# Shaping a minibinder against a GIY-YIG domain protein

A glutamate sits at the end of a helix, just where the chain runs out into a loop with two consecutive prolines. It offers a negative charge beside backbone groups that can accept hydrogen bonds and rings that can support nonpolar packing. This site belongs to a GIY-YIG domain-containing protein from Alphaproteobacteria, the target of a 65-residue minibinder. All structures and binding outcomes described here are computational estimates, and none has been measured.

Target sequence: MRSETVLERLLESPPVRLNALPTDQGIYALYDHEGVARYIGVTEMGLRRRIHDYHVGGDGNSHKFSTIYNAGRMFHTRGDLFTHAGDGRAAKELRRMFSRRYCSAVGMPLQHCSKTELYALETQVRRIAPKHALSWNDARALDAYEPTELLNEFLKEISWPSAKSEAIARQAGRWGQKVAAATASGDV

Starting binder: MSPETRARERAFGRRAFERLSGVLPFDFPPGDAAQIRARYRRDRETLSDEEIYEKLARSYRRAQE

Folding the sequences together gives this model.
């Protein structure tokens, strides 16, 4: 009953750009570059901080935008800070800009919920959610993909510096090597 | 998905975006046609084009309040 109302709110309310999210704790849905809800989660740290800072800017598998779009010309690893710092920084910057431009979220403030109540609600809502709206909940690093045509449009839109074009092309090559290595070892 | 279905989704997205832009306050987010197309794709199995538009318009107006 209450979980059904929450789910309806998450899937029917207009998503907002990530910098417009409220700062309260709550429950949220992440929307991909095609406007499709892909992930439902909760946060005690605040909706804007969790989504804008961690999901977009993070490096780990628990950070959904940074995981799903960490491919091709937007590919970056923590190791790149030590071996290819300029290249990695350019790719990470592009991924953050892409996510902020094309991705969105619905956030519901739940200021009065305890930690226990938030996680109980998350469980209830995920149980009744359509499967596609949870498709990122189990995504792995190798499930990442680059929306190539849209990224080409974006690079033109932002007048991406030609000096950085080689950097992100090298990162795309490193992504290709990672995929090839994983395929050869059977890790895919 | 057929080319005809994709064209229908794009036409709905364009028309609905234009209609919403004309009746909503200035803070209507630009570039939301992708979201509108995704909702059309979801709802067209059970709702008419106008019912989908009215559902969208209602949710967008509620968010402005």
């Amino acid at each position: 009953m209450r979980s059904e109302t929450v789910l309806e709110r998450l899937l029917e309310s207009p998503p907002v750009r990530l910098n417009a999210l409220p700062t309260d704790q709550g429950i949220y849905a992440l929307y991909d570059h095609e406007g499709v809800a892909r992930y439902i989660g909760v946060t005690e740290m605040g909706l804007r901080r969790r989504i804008h800072d961690y999901h977009v800017g993070g490096d780990g598998n628990s950070h959904k935008f940074s995981t799903i779009y960490n491919a091709g010309r937007m590919f970056h690893t923590r190791g790149d800070l030590f071996t290819h710092a300029g290249d990695g920084r350019a790719a990470k910057e592009l991924r953050r800009m892409f996510s902020r431009r094309y991705c969105s979220a619905v956030g519901m403030p739940l200021q009065h919920c305890s930690k226990t109540e938030l996680y109980a609600l998350e469980t209830q809502v995920r149980r009744i959610a359509p499967k596609h709206a949870l498709s990122w909940n189990d995504a792995r690093a190798l499930d990442a993909y680059e929306p190539t045509e849209l990224l080409n449009e974006f690079l033109k839109e932002i007048s991406w510096p030609s000096a950085k074009s080689e950097a992100i092309a090298r990162q795309a090559g490193r992504w290709g090597q990672k995929v090839a290595a994983a395929t050869a070892s059977g890790d895919v | 998905m057929s080319p005809e279905t994709r064209a229908r989704e794009r036409a709905f997205g364009r028309r609905a975006f234009e209609r919403l832009s004309g009746v909503l306050p200035f803070d209507f987010p630009p570039g939301d046609a992708a979201q509108i197309r995704a909702r059309y794709r979801r709802d067209r199995e059970t709702l008419s084009d106008e019912e989908i538009y009215e559902k969208l318009a209602r949710s967008y107006r509620r968010a402005q309040e």

The glutamate is the target's E12, and the prolines are its P14 and P15. In the starting model, binder R42 and K55 form salt bridges with E12, while binder R39 and S59 hydrogen-bond to its backbone. Binder Y60 and A63, on helix 3, rest against P14. Along helix 2, binder A34, Q35 and A38 meet target E34, P15 and G35, respectively, and in the preceding loop binder D32 pairs with target R17.

Every substitution is made in the binder. Each mutant is built from, and compared with, the best design up to that point, called the parent.

## Helix 2 and its partners on helix 3

Q35R reduces predicted binding. The parent's glutamine lies against target P15, whereas the arginine mutant cannot be placed on the target with confidence, so its contacts are unknown. A longer, charged side chain may be a poor match for a proline ring, which offers it no compensating charge.

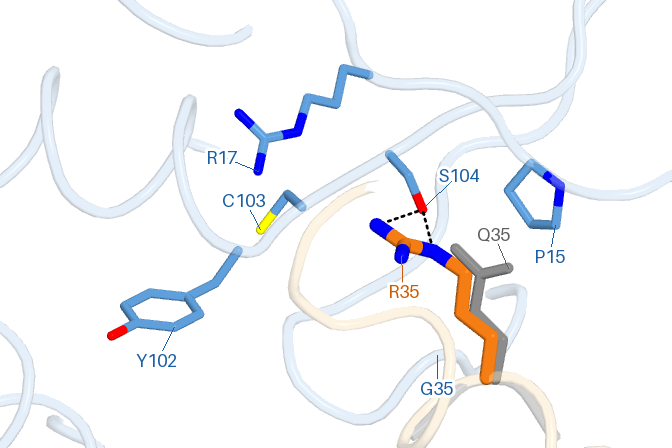
Q35R near target P15, R17 and G35, with the old side chain in gray, the new one in orange and target residues in blue. These views use one predicted model apiece and draw its polar contacts as dashes; only those that persist from model to model count as bonds in the text.

With Q35E and S59Y together, predicted affinity is lower, and again no reliable complex emerges. Glutamate puts a negative charge at the position facing target P15. On helix 3, a large ring replaces the serine that hydrogen-bonds to the backbone of target E12. Either change could be responsible.

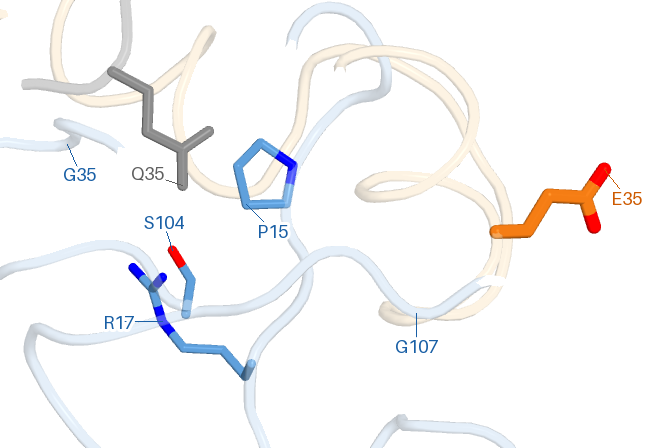
Q35E, overlaid on the parent's pose, near target P15, R17 and G35.

The mutant combining A34R and S59D is inferior by the score. Arginine might seem a natural partner for target E34, which the parent's alanine touches, but the model is too uncertain to show such a pairing. Meanwhile, aspartate at 59 would bring a negative charge close to target E12, where repulsion is plausible.

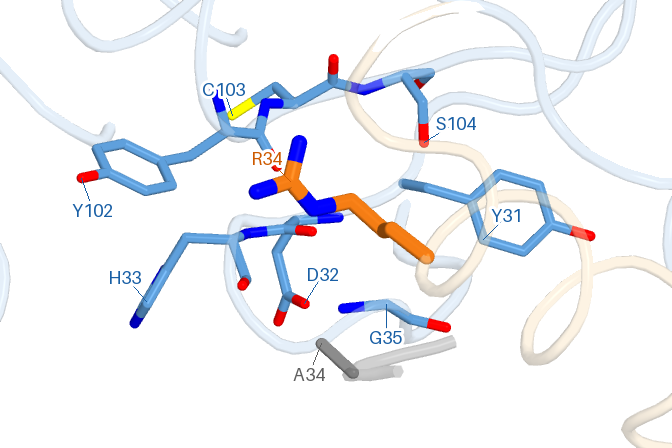
A34R, overlaid on the parent's pose, near target D32, H33 and G35.

Pairing A34S with Q35E also lowers predicted affinity and leaves the binder's placement unresolved. Both substitutions make the helix 2 face more polar where it meets target E34 and P15. Serine also favors a helix less than alanine does, although the two effects cannot be separated here.

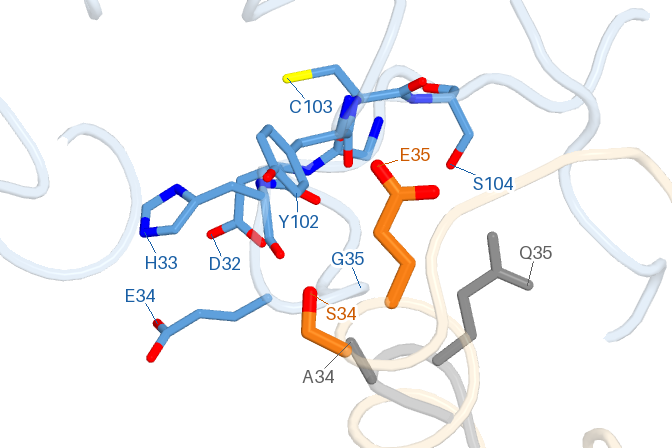
A34S and Q35E, overlaid on the parent's pose, near target H33, E34 and G35.

When A34F is combined with R42A, predicted binding is reduced, with no dependable pose. Phenylalanine needs much more room beside target E34 than alanine does. Shortening binder R42 removes the side chain that both pairs with target E12 and hydrogen-bonds to the backbone of target L11. Crowding and lost polar contacts are each possible explanations.

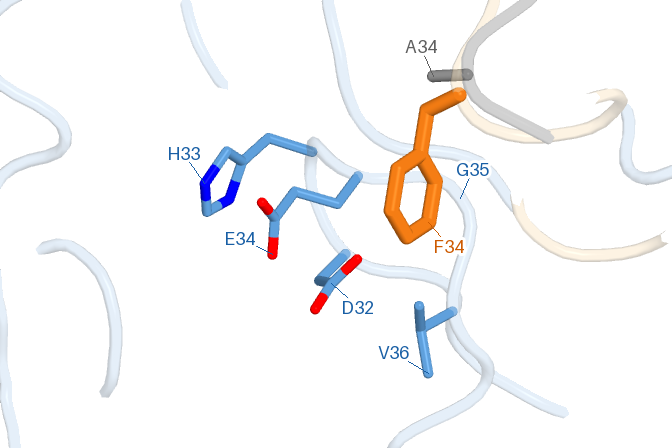
A34F, overlaid on the parent's pose, near target H33, E34 and V36.

## The loop leading into helix 2

G31E makes predicted affinity fall. The parent's glycine only grazes target R17, and although glutamate could in principle form a salt bridge there, no trustworthy complex is obtained. Glycine allows backbone angles that other residues resist, so the loop may depend on it for its shape. The starting design is still the parent.

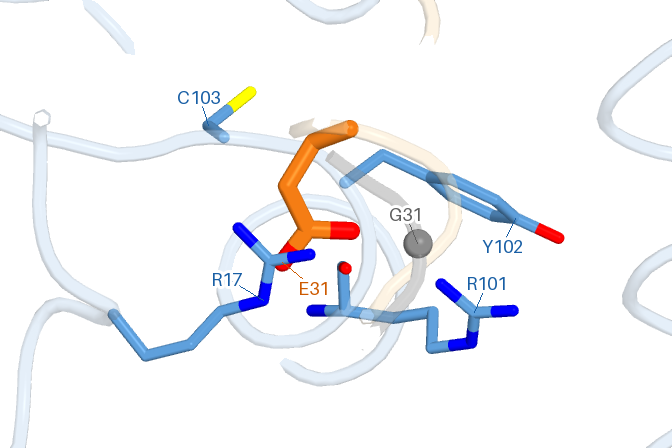
G31E, overlaid on the parent's pose, near target R17, R101 and Y102.

With P30Y, predicted affinity rises. The proline makes no consistent contact with the target, but the tyrosine lies against target P14 and V16. Aromatic rings pack well on proline and on small aliphatic side chains, so the gain probably comes from covering this nonpolar patch. This mutant becomes the parent.

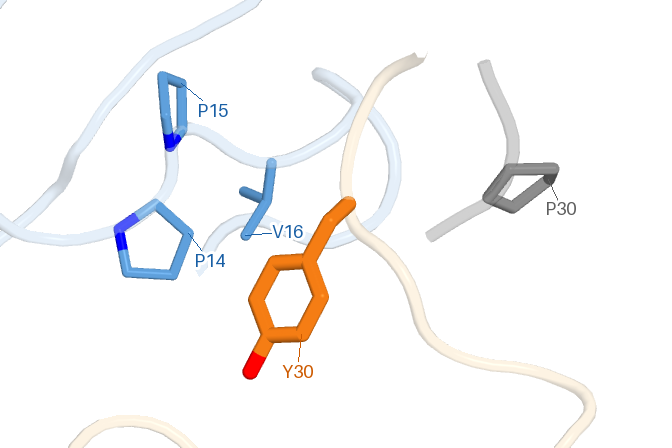
P30Y beside target P14, P15 and V16, with the old binder overlaid on the new pose.

F28Y together with S59K sharply reduces predicted binding, and the mutant has no well-defined position on the target. The first substitution adds a hydroxyl to a loop residue that only brushes target R17. The second replaces the serine bonded to the target E12 backbone with a long lysine. Its charge complements E12, but that is no guarantee that it fits.

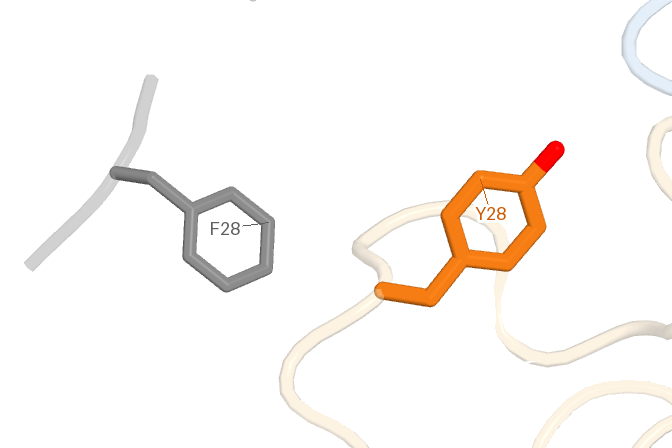
F28Y, overlaid on the parent's pose, with no target residue close enough to be drawn.

## Around target E12 and P15

Q35A and Q64A together improve predicted binding. Alanine at 35 keeps the contact with target P15, while position 64 has no lasting target contact before or after. Elsewhere, binder S59 gains a packing contact with target E12. A small, helix-favoring residue may let helix 2 sit more comfortably on the proline, which would also fit the earlier results with arginine and glutamate. Neither alanine is tested alone, however, so the gain belongs to the pair. Both are carried into the new parent.

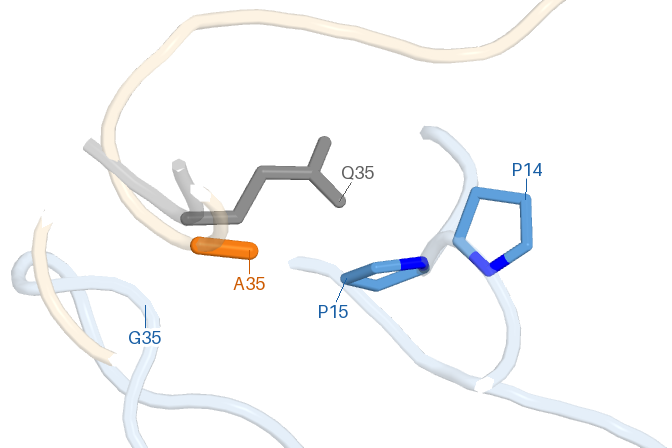
Q35A beside target P14, P15 and G35.

R39D makes predicted affinity far lower. In the parent, this helix 2 arginine hydrogen-bonds to the backbone of target L11, E12 and S13 and to target Y31, and it also packs on E12. Its long side chain ends in several hydrogen-bond donors, well suited to a cluster of carbonyls. Aspartate has neither the reach nor the donors, and its charge opposes a close approach to E12. The mutant yields no credible pose.

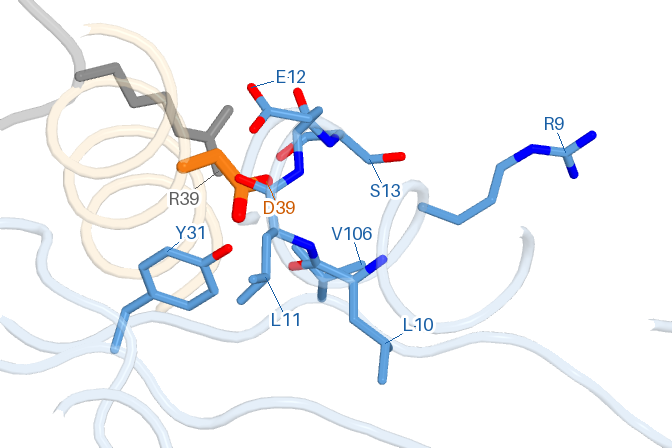
R39D, overlaid on the parent's pose, near target L11, E12, S13 and Y31.

R39G likewise causes a steep fall in predicted affinity and leaves the complex undefined. Glycine removes the same network without adding a negative charge, so repulsion alone cannot account for both results. The likely common cause is the loss of the arginine's contacts, though glycine may also loosen the helix.

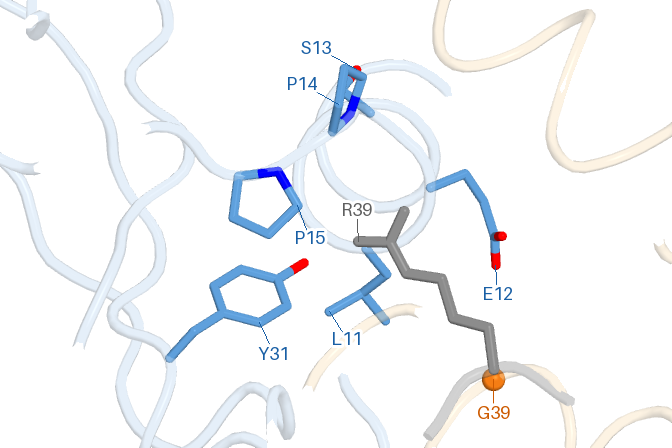
R39G, overlaid on the parent's pose, near target L11, E12, S13 and Y31.

## The loop and the two helical faces

The mutant carrying F28Y and A34I is far inferior by the score. Binder F28 has no steady target contact in the parent, whereas Y28 packs on target R17 and S104 and hydrogen-bonds to the backbone of target C103. Isoleucine at 34 still touches target E34, and binder K55 gains packing on target E12. Binder Y30, however, leaves target P14 and V16 to pack on target Y102 and hydrogen-bond to the backbone of target H33. The new contacts apparently do not make up for this rearrangement, and either substitution could be driving it.

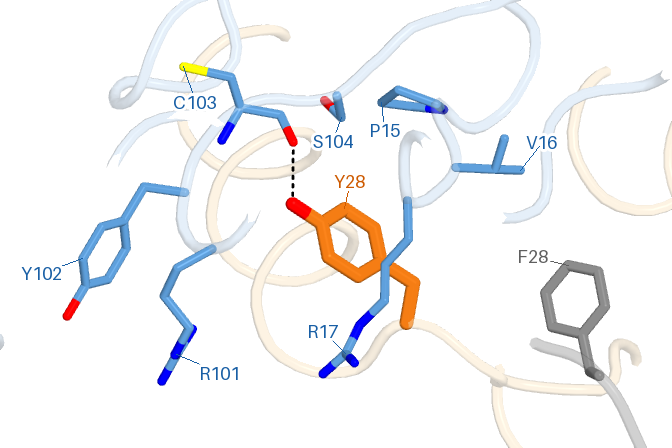
F28Y near target R17, C103 and S104, with the old binder overlaid on the new pose.

Combining Y30T with K55N greatly reduces predicted binding, and no convincing pose remains. Threonine is probably too short to cover target P14 and V16 as tyrosine does. Asparagine removes a positive charge from helix 3, though K55 has only marginal contact with target E12 in this parent. Loss of the ring is the likelier cause, but this pair does not isolate it.

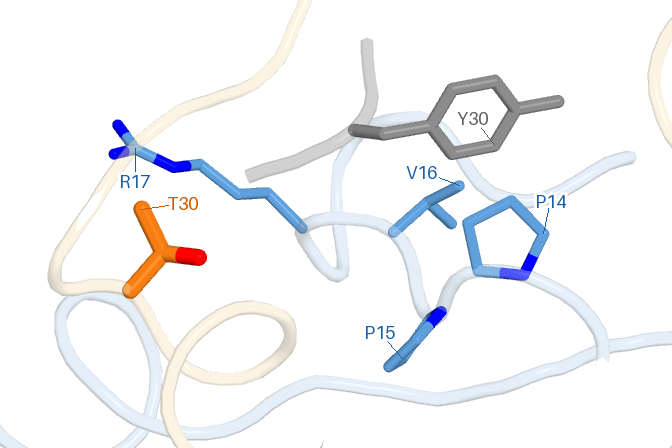
Y30T, overlaid on the parent's pose, near target P14, P15 and V16.

S59Y, now on its own, leaves predicted affinity much lower. The parent's serine sits against target E12, and the tyrosine mutant cannot be positioned reliably. This suggests that helix 3 has little room here, a reading consistent with the earlier double mutants carrying tyrosine, aspartate or lysine, all larger than serine.

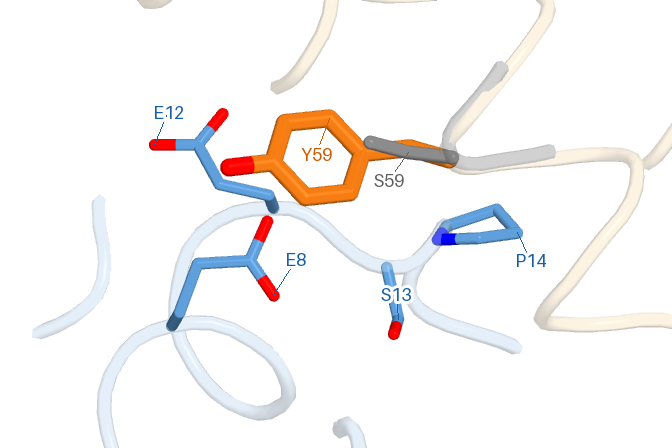
S59Y, overlaid on the parent's pose, near target E8, E12, S13 and P14.

F28N improves predicted binding. In place of a phenylalanine with no persistent target contact, the loop now has an asparagine that hydrogen-bonds to target R17 through its own backbone. The benefit is therefore probably indirect: a smaller polar residue may let the loop settle against R17, where an aromatic ring does not. This mutant becomes the parent.

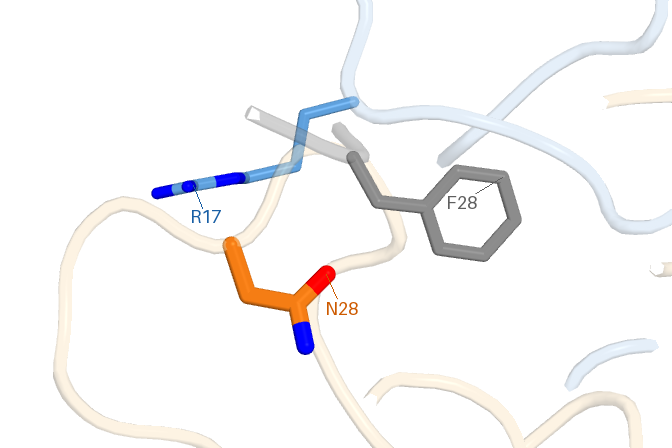
F28N beside target R17, with the old binder overlaid on the new pose.

With A34L and Y60Q, predicted affinity falls steeply and the binding geometry becomes uncertain. Leucine adds bulk against target E34, while glutamine removes the aromatic ring resting on target P14. Either could disturb the fit, so the parent is retained.

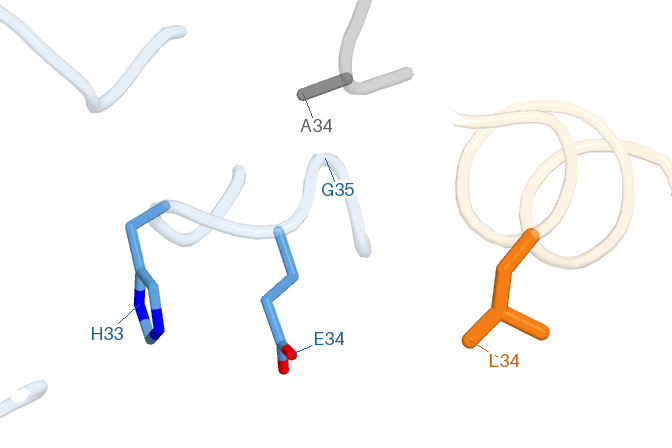
A34L, overlaid on the parent's pose, near target H33, E34 and G35.

## The interface as a whole

The best design carries F28N, P30Y, Q35A and Q64A. Its predicted binding is far better than that of the starting design, and its interface is modelled with confidence.

Final binder: MSPETRARERAFGRRAFERLSGVLPFDNPYGDAAAIRARYRRDRETLSDEEIYEKLARSYRRAAE

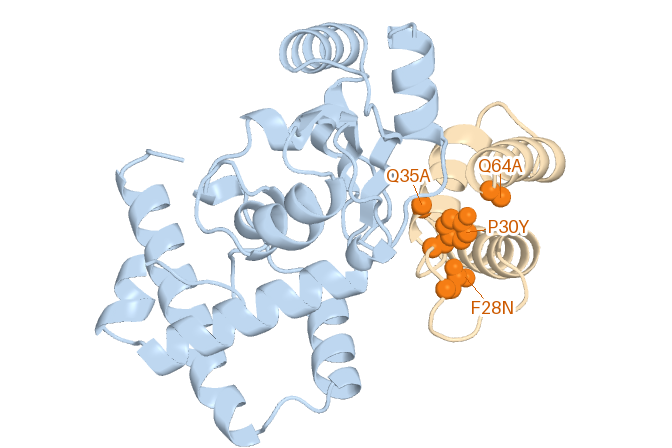
The final complex, with the target in pale blue, the binder in pale orange and the side chains that differ from the start as orange spheres.

The predictions favor a binder that surrounds target E12 with hydrogen-bond donors and positive charge. Arginine at binder position 39 has the clearest support, reaching the backbone of target L11 to S13 as well as target Y31. Binder R42 supplies the salt bridge to E12, and a small serine at 59 bonds to its backbone. Nearby, binder R62 pairs with target E8 despite lying close to the like-charged target R9, an arrangement no substitution tests.

The target's prolines are best met by nonpolar packing: binder Y30 across P14 and V16, binder Y60 and A63 on P14, and alanine at 35 on P15. Target R17 is engaged by the backbone of binder residues 27 to 29, with asparagine preferred to phenylalanine at 28.

The predictions argue against losing R39, placing a bulky ring at 59, or introducing arginine at 35 or glutamate at 31. They also lean toward keeping alanine at 34 and avoiding glutamate at 35 and tyrosine at 28, although those changes appear only alongside other substitutions.